# An antibody Fv against a winged helix-turn-helix domain

## The covered surface

The binder covered a helical face rich in small and nonpolar side chains, along with neighboring loops and the C-terminal strand. The target was a winged helix-turn-helix domain-containing protein from Betaproteobacteria.

Target sequence: MPVEMPVETRVKTPEKILAALMARPDLTLAGLASSIGKSLSAVERATARLVREEKLRFVGPKKGGHWEVLE

Starting Fv: VH: QVQLQESGPGLVKPSQTLSLSCTVSGGSISIIRYLWSWIRQYPGKGLEWIGYIVGGFYREYNPSLKSRITISQHTSENQFSLKLNSVTVADTAVYYCARISKRYIYSGALGIWGQGTMVTVSS VL: QSVLTQPPSASGSPGQSVTISCTGTSSFDLGGKYVSWYQHHPGKAPKLIISEDNKRPSGVPDRFSGSKSGNTASLTVSGLQAEDEAEYYCSSVGSGGEPVFGGGTKLTVL

A model of the two together, with the target as the first chain:
Amino acid sequence: MPVEMPVETRVKTPEKILAALMARPDLTLAGLASSIGKSLSAVERATARLVREEKLRFVGPKKGGHWEVLE
Amino acid sequence: QVQLQESGPGLVKPSQTLSLSCTVSGGSISIIRYLWSWIRQYPGKGLEWIGYIVGGFYREYNPSLKSRITISQHTSENQFSLKLNSVTVADTAVYYCARISKRYIYSGALGIWGQGTMVTVSS
Amino acid sequence: QSVLTQPPSASGSPGQSVTISCTGTSSFDLGGKYVSWYQHHPGKAPKLIISEDNKRPSGVPDRFSGSKSGNTASLTVSGLQAEDEAEYYCSSVGSGGEPVFGGGTKLTVL
């Protein structure tokens, strides 16, 4: 029998980031942090890691650009 | 090809909960890269976005409906659902499920739609 | 009311061209937003025919074209055919990520 957990309690920060940026690709990092209930520094570290892992990239100018979820 | 099909009761009484399912065929609902959406069309009026779910947990709802909506993903059935509480006659509409595909992420374009299901709220 | 305004109806004869407009408001300016267009025949699933202002998805005839200038987007249907008789909706995305739709235009082929 599988162990049941609420989806939100077993979702890690990188997965929350990817889902939120799928929905809102133009979020700033501050907006993203607010959206998923994490600190700005936690989001900054996790997005940088996702970019290094080629799971996420930023497209366009720093202002007015958007995120692209890869994979 | 991926296809979406709505199902649920065509008639619901006022104050009850409207429950609809959308069955996904030709593809998997578990892929995190899609927004699984509900839209409705009033008789003789335009379309209204209800909400979407991403990855089985991330939800966005129309603010005007937010207090009454629950959208859920049911991965084992390859379905997602809409529950709308406390319905009134004003909730009578054709309800569509739809998907924002990966290629349309930042445009918000709804690339695949179901055929729609008519829901009438009446005593 | 919708923040995107479309004429409620349009018409043309076979072979002609028809243009349907979609205009934002002062508070919902289309100039910085993508516009999509949907074709809806009664009883069928709506179909995406234009995305990103002017891109046709695979399988959409090239007689459908989109454009945008300032706060107004346009869908042009050239070489009008009987099957083009349908309702047409423009759509964009609000600042909160919410899809918004125009009120729809019923296109009649005379």

Binder residues are marked HC (heavy chain) or LC (light chain) and numbered sequentially along each chain; unmarked residues belong to the target. All structures and binding effects were computed rather than measured, and may be mistaken. Each trial was compared with the working design, the best found up to that point.

## CDR-H2 and the helical face

The first trial changed HC Phe57 to Leu and HC Tyr58 to Arg. The phenylalanine had rested against Glu8, Val11, Lys16 and Ala19, while the tyrosine covered Ala20 and Ala23 and hydrogen-bonded to Ser35. The variant ranked far lower, and the starting design was kept. No reliable binding pose emerged. Alanines leave a shallow surface that flat rings cover well, so removing both rings probably cost much of the fit.

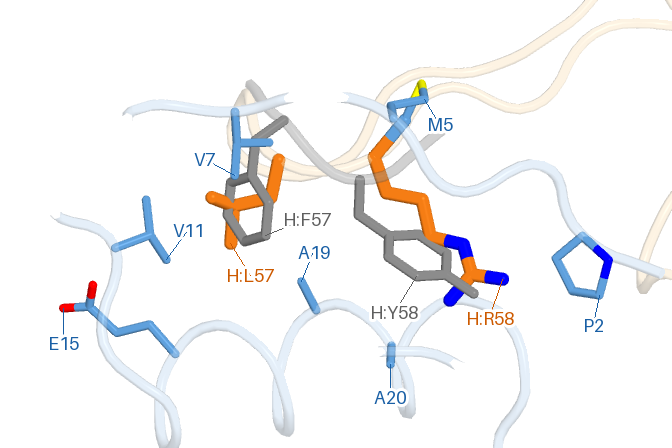
HC Phe57 to Leu and HC Tyr58 to Arg near target Val11, Ala19 and Ala20, with old side chains gray, new ones orange and target residues blue. Only one of the repeated predictions is pictured each time, with dashes for its possible hydrogen bonds; only those that persist from model to model count as bonds in the text.

## The edges near Arg24 and Met22

The next replacement was LC Ser95 to Asp, at a CDR-L3 position that only grazed Arg24. Predicted binding was unchanged, and the serine stayed. The aspartate remained at the fringe of Arg24, apparently too peripheral to form a salt bridge, and HC Ile32 lost contact with Ala19.

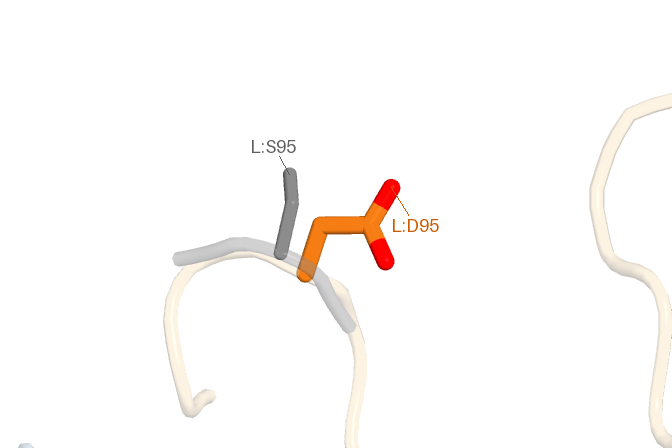
LC Ser95 to Asp, with no target residue near enough to be drawn.

LC Gly97, also in faint contact with Arg24, was then changed to His. Predicted affinity increased, and the variant became the working design. The imidazole lay against Arg24 and Pro25, while HC Lys102 gained a hydrogen bond to the backbone of Leu70. A ring can cover proline and the long arm of arginine, which probably supplied packing that glycine could not.

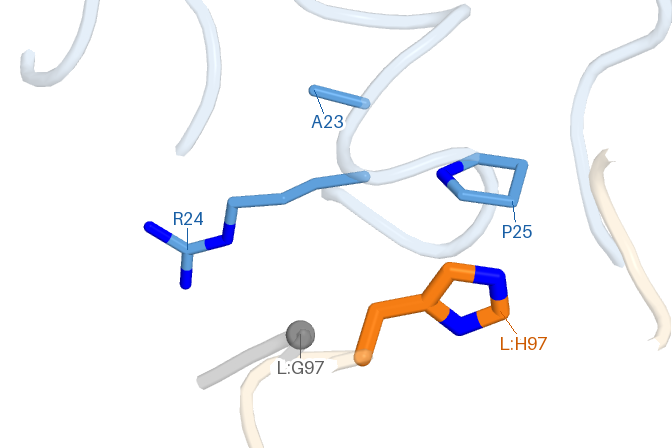
LC Gly97 to His beside target Ala23, Arg24 and Pro25.

In CDR-H1, a trial changed HC Tyr34 to Phe, removing the hydroxyl from a residue that brushed Met22. The variant ranked about level and was not retained. Phenylalanine made the same slight contact, suggesting that the hydroxyl contributed little, although HC Arg33 lost a hydrogen bond to the backbone of Glu71.

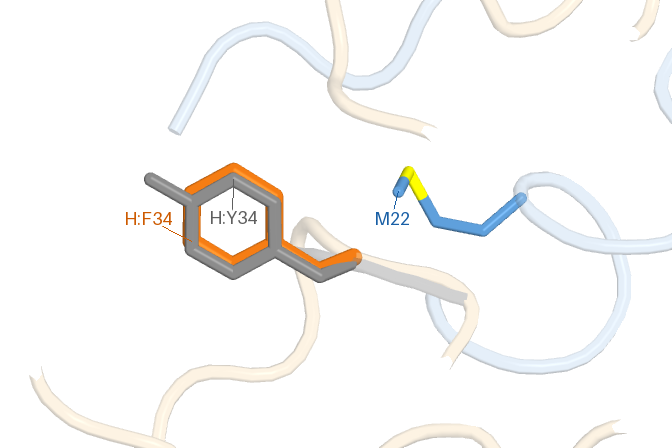
HC Tyr34 to Phe next to target Met22.

## Around the alanine patch

HC Gly56 to Phe was combined with HC Tyr58 to Trp. The glycine had no steady contact; the tyrosine covered Ala19, Ala20 and Ala23 and hydrogen-bonded to Ser35. Predicted binding was greatly improved, and both replacements were carried forward.

The tryptophan spanned the same alanines and lay against Arg24 and Ser35, without the hydrogen bond, while the new phenylalanine skimmed Glu8 and Val11. Elsewhere, HC Phe57 reached Ile36, HC Ile32 gained Leu18, and HC Lys102 traded its Leu70 hydrogen bond for a salt bridge with Glu68; HC Ile105 lost Pro25. The broad indole plausibly suited this shallow patch, but the trial could not divide the credit between the replacements.

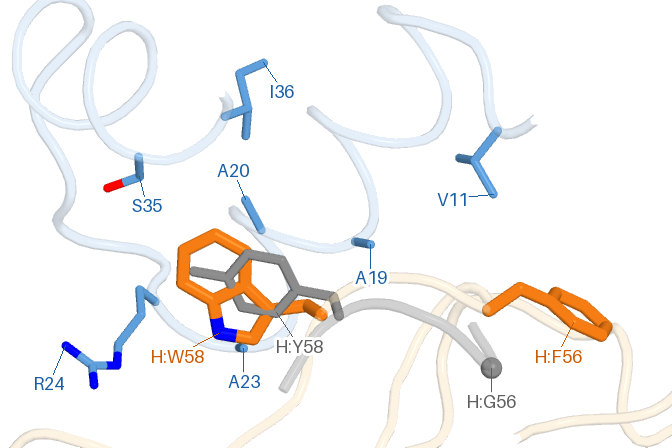
HC Gly56 to Phe and HC Tyr58 to Trp with target Val11, Ala19, Ala20, Ala23, Arg24, Ser35 and Ile36.

The following trial changed HC Ile32 to Leu and HC Gly55 to Ile. The isoleucine had nestled among Leu18, Ala19 and Val69, and the glycine lightly met Val11 and Ala19. Predicted affinity decreased sharply, so neither was kept. The complex could not be modelled with confidence. A branched side chain in place of glycine may have crowded the helix or distorted CDR-H2, though neither replacement was tested alone.

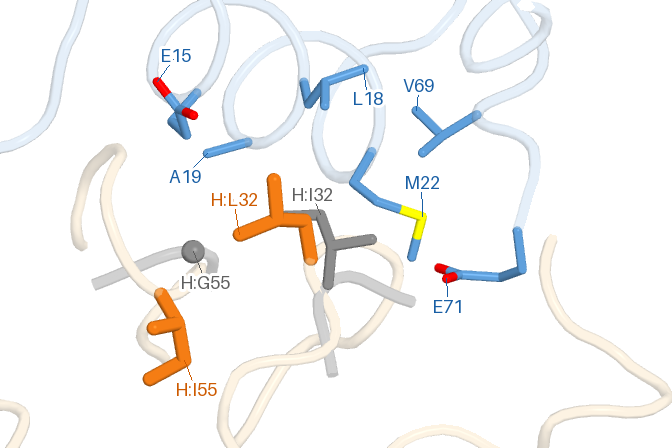
HC Ile32 to Leu and HC Gly55 to Ile, overlaid on the earlier design's pose near target Leu18, Ala19 and Val69.

HC Phe57 to Arg was tried with HC Trp58 to Tyr. The phenylalanine had contacted Val11, Lys16, Ala19 and Ile36, and the tryptophan had covered the alanine patch, Arg24 and Ser35. This pair ranked far lower and was discarded. Again there was no dependable pose. Since tyrosine had been accommodated in the starting design, suspicion fell mainly on the arginine, which would bring positive charge to a largely nonpolar site beside Lys16.

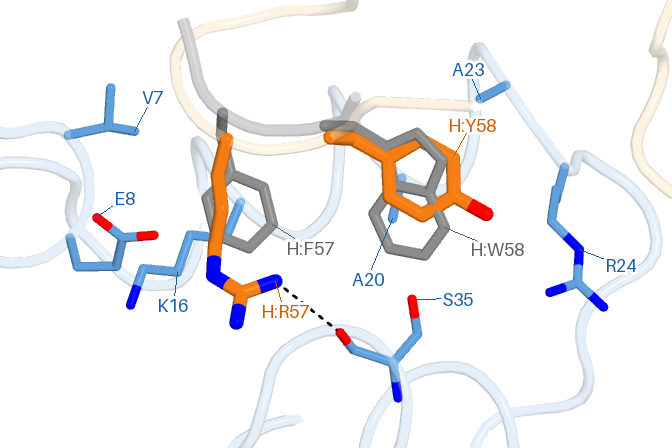
HC Phe57 to Arg and HC Trp58 to Tyr near target Glu8, Lys16, Ala20, Ala23, Arg24 and Ser35.

## Pro25, the C-terminal end and Arg24

In CDR-H3, HC Tyr106 leaned on Pro25 and His66 and was changed to His. Affinity was expected to stay about the same, and tyrosine remained. The smaller ring made only glancing contact with those residues, suggesting that close packing here mattered little.

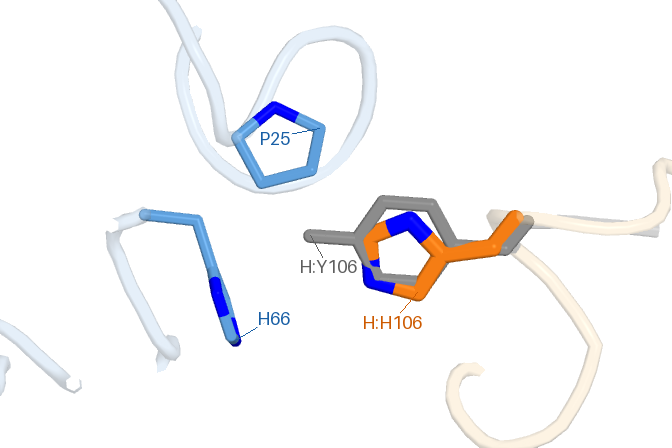
HC Tyr106 to His beside target Pro25 and His66.

Another trial joined HC Arg33 to Leu with LC Gly94 to Leu. The arginine had lain against Glu71, whereas the glycine had no lasting contact. The variant ranked higher and became the working design. HC Leu33 kept Glu71 and added Val69, while LC Leu94 still had no steady partner on the target. Nonpolar packing against Val69 was the more visible explanation, but an indirect effect of the LC replacement on loop shape remained possible.

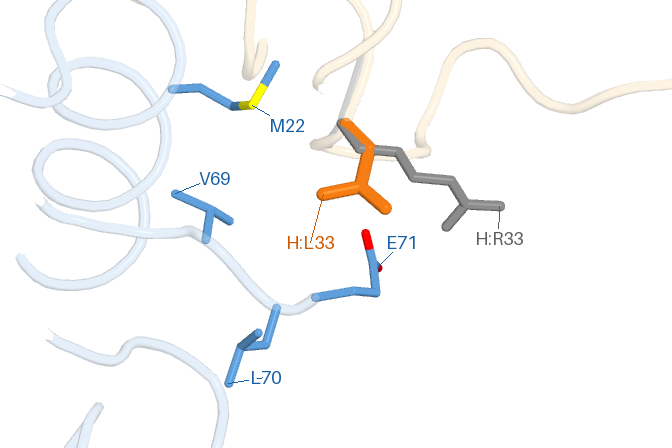
HC Arg33 to Leu near target Met22, Val69, Leu70 and Glu71.

HC Glu60, which formed a salt bridge with Arg24, was next changed to Asp. Predicted binding was unchanged, and glutamate was retained. The shorter acid preserved the salt bridge, perhaps because the flexible arginine could accommodate either length.

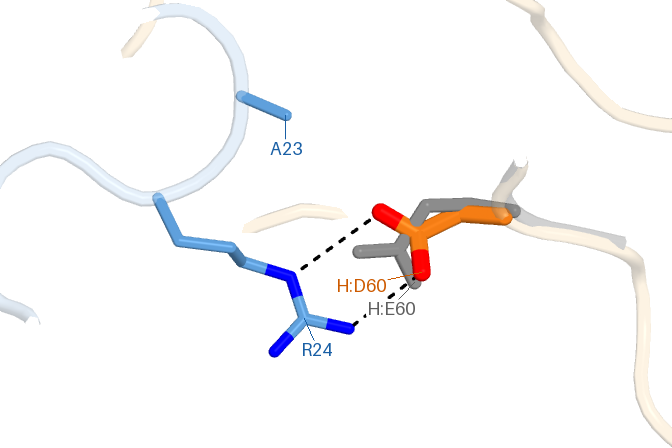
HC Glu60 to Asp near target Ala23 and Arg24.

## Leu18, Met22 and the N-terminal segment

HC Ile32 to Val and HC Leu35 to Val shortened the side chains that met Leu18, Ala19 and Val69, and Met22, respectively. The pair was expected to reduce affinity greatly and was dropped. Neither valine held a steady contact, and HC Lys102 lost its packing and salt bridge with Glu68, although LC His97 gained Ala23. The valines were probably too short to reach this hydrophobic surface.

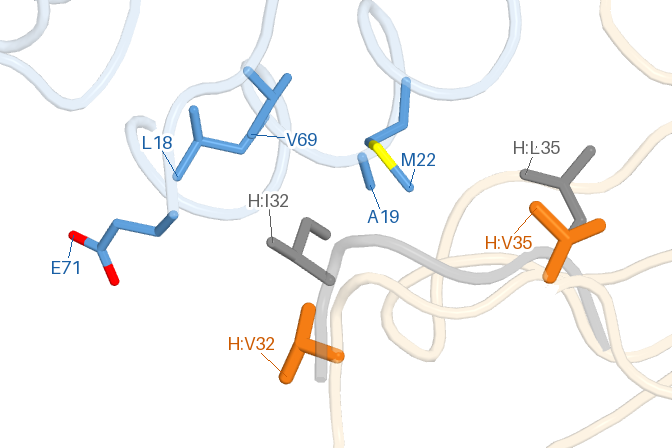
HC Ile32 to Val and HC Leu35 to Val with target Leu18, Ala19, Met22 and Val69.

HC Phe56 to Lys was then paired with HC Ile105 to Val. The ring had skimmed Glu8 and Val11, and the isoleucine sat against Met22 and Pro25. Predicted binding was reduced, leaving the working design in place. The lysine merely brushed Val7, and the valine kept Pro25 but exchanged Met22 for Ala23. HC Phe57 gained Glu8 but lost Ala19, HC Ile32 lost Val69, and HC Trp58 lost Arg24. Either replacement might have loosened the central packing.

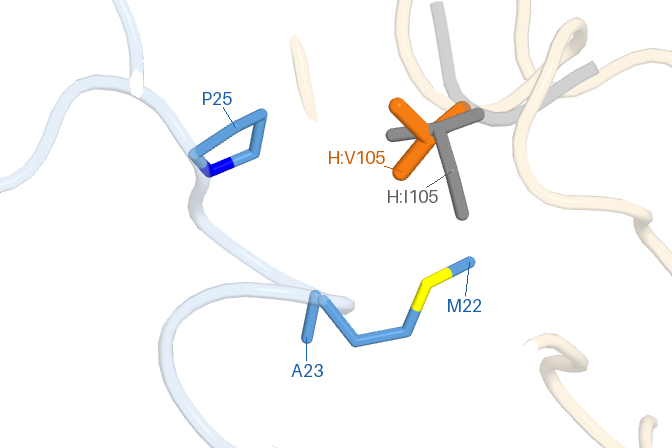
HC Ile105 to Val beside target Met22, Ala23 and Pro25.

A further trial changed HC Ile32 to Leu and HC Phe56 to Leu, at the positions touching Leu18, Ala19 and Val69 and, faintly, Glu8 and Val11. Predicted affinity decreased, and both were set aside. HC Leu32 held Leu18 and Val69 but lost Ala19, while HC Leu56 grazed Val7 and Val11. Side-chain shape seemed to matter beyond hydrophobicity. The survival of a pose with HC Leu32 also pointed to HC Ile55 as the likelier cause of the earlier collapse.

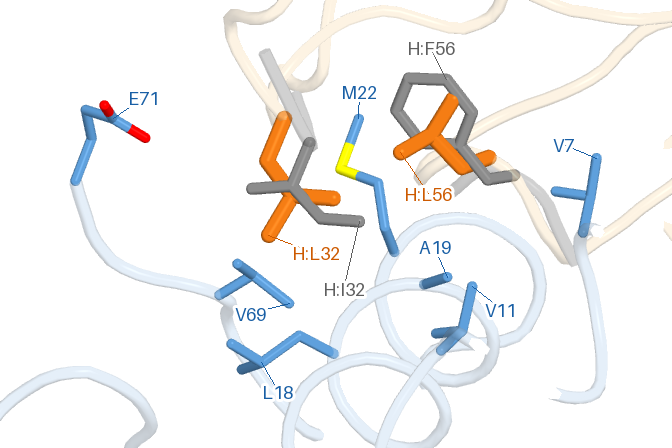
HC Ile32 to Leu and HC Phe56 to Leu near target Val7, Val11, Leu18, Ala19 and Val69.

## The margins of CDR-L3 and CDR-H2

LC Gly96, just within reach of Arg24, was changed to Asp. The ranking hardly moved, and glycine stayed. As at LC position 95, the acid made only marginal contact, so a nearby opposite charge was apparently not enough.

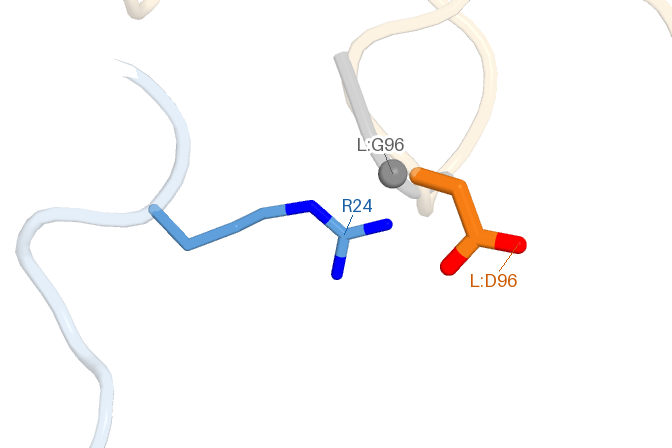
LC Gly96 to Asp near target Arg24.

HC Phe56 to Val altered only the residue that skimmed Glu8 and Val11. This variant ranked far lower and was not adopted. Valine lightly touched Val7, Glu8 and Val11; HC Ile32 lost Val69, HC Phe57 lost Ala19, and LC His97 gained Ala23. The slight contacts at position 56 did not explain so large an effect. The ring may have helped seat CDR-H2, or valine's branching near the backbone may have strained the loop.

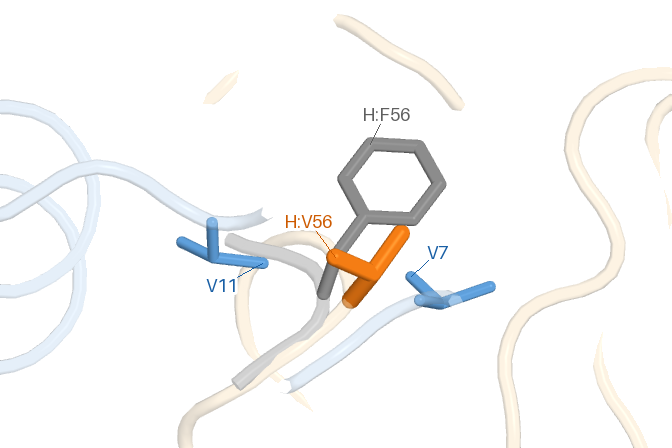
HC Phe56 to Val beside target Val7 and Val11.

## The complete interface

The best design overall carried HC Arg33 to Leu, HC Gly56 to Phe, HC Tyr58 to Trp, LC Gly94 to Leu and LC Gly97 to His. It ranked far higher than the start, with a confidently predicted interface.

Final Fv: VH: QVQLQESGPGLVKPSQTLSLSCTVSGGSISIILYLWSWIRQYPGKGLEWIGYIVGFFWREYNPSLKSRITISQHTSENQFSLKLNSVTVADTAVYYCARISKRYIYSGALGIWGQGTMVTVSS VL: QSVLTQPPSASGSPGQSVTISCTGTSSFDLGGKYVSWYQHHPGKAPKLIISEDNKRPSGVPDRFSGSKSGNTASLTVSGLQAEDEAEYYCSSVLSGHEPVFGGGTKLTVL

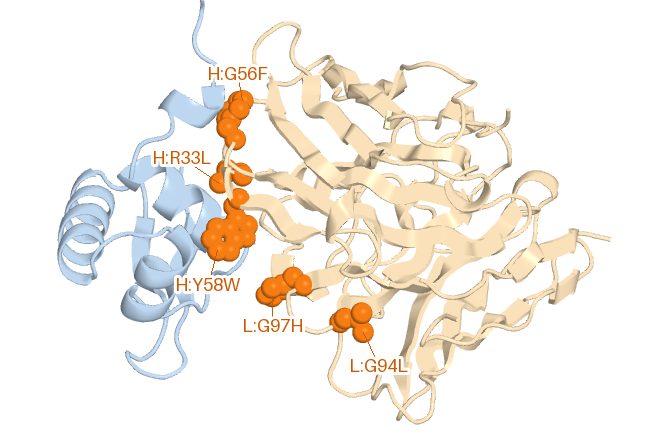
The whole final complex, with the target pale blue, the binder pale orange and side chains that differ from the start as orange spheres.

The predictions favored broad aromatic cover of the helical face: HC Trp58 over the alanines, HC Phe57 between Val11 and Ile36, and HC Phe56 alongside, despite its sparse contacts. The surface formed by Leu18, Met22 and Val69 appeared to need aliphatic side chains with enough reach, supplied by HC Ile32, HC Leu33, HC Leu35 and HC Ile105. Beside Arg24, a ring at LC position 97 was preferred to glycine. Modelled salt bridges bordered this core, linking HC Arg59 to Glu8, HC Glu60 to Arg24 and HC Lys102 to Glu68.

Extra acids in CDR-L3 brought no predicted gain. With the caution that most were tested in pairs, the changes to avoid were shortening the central aliphatic residues, adding bulk at HC Gly55, and exchanging the CDR-H2 rings at positions 56 to 58 for aliphatic or positively charged side chains.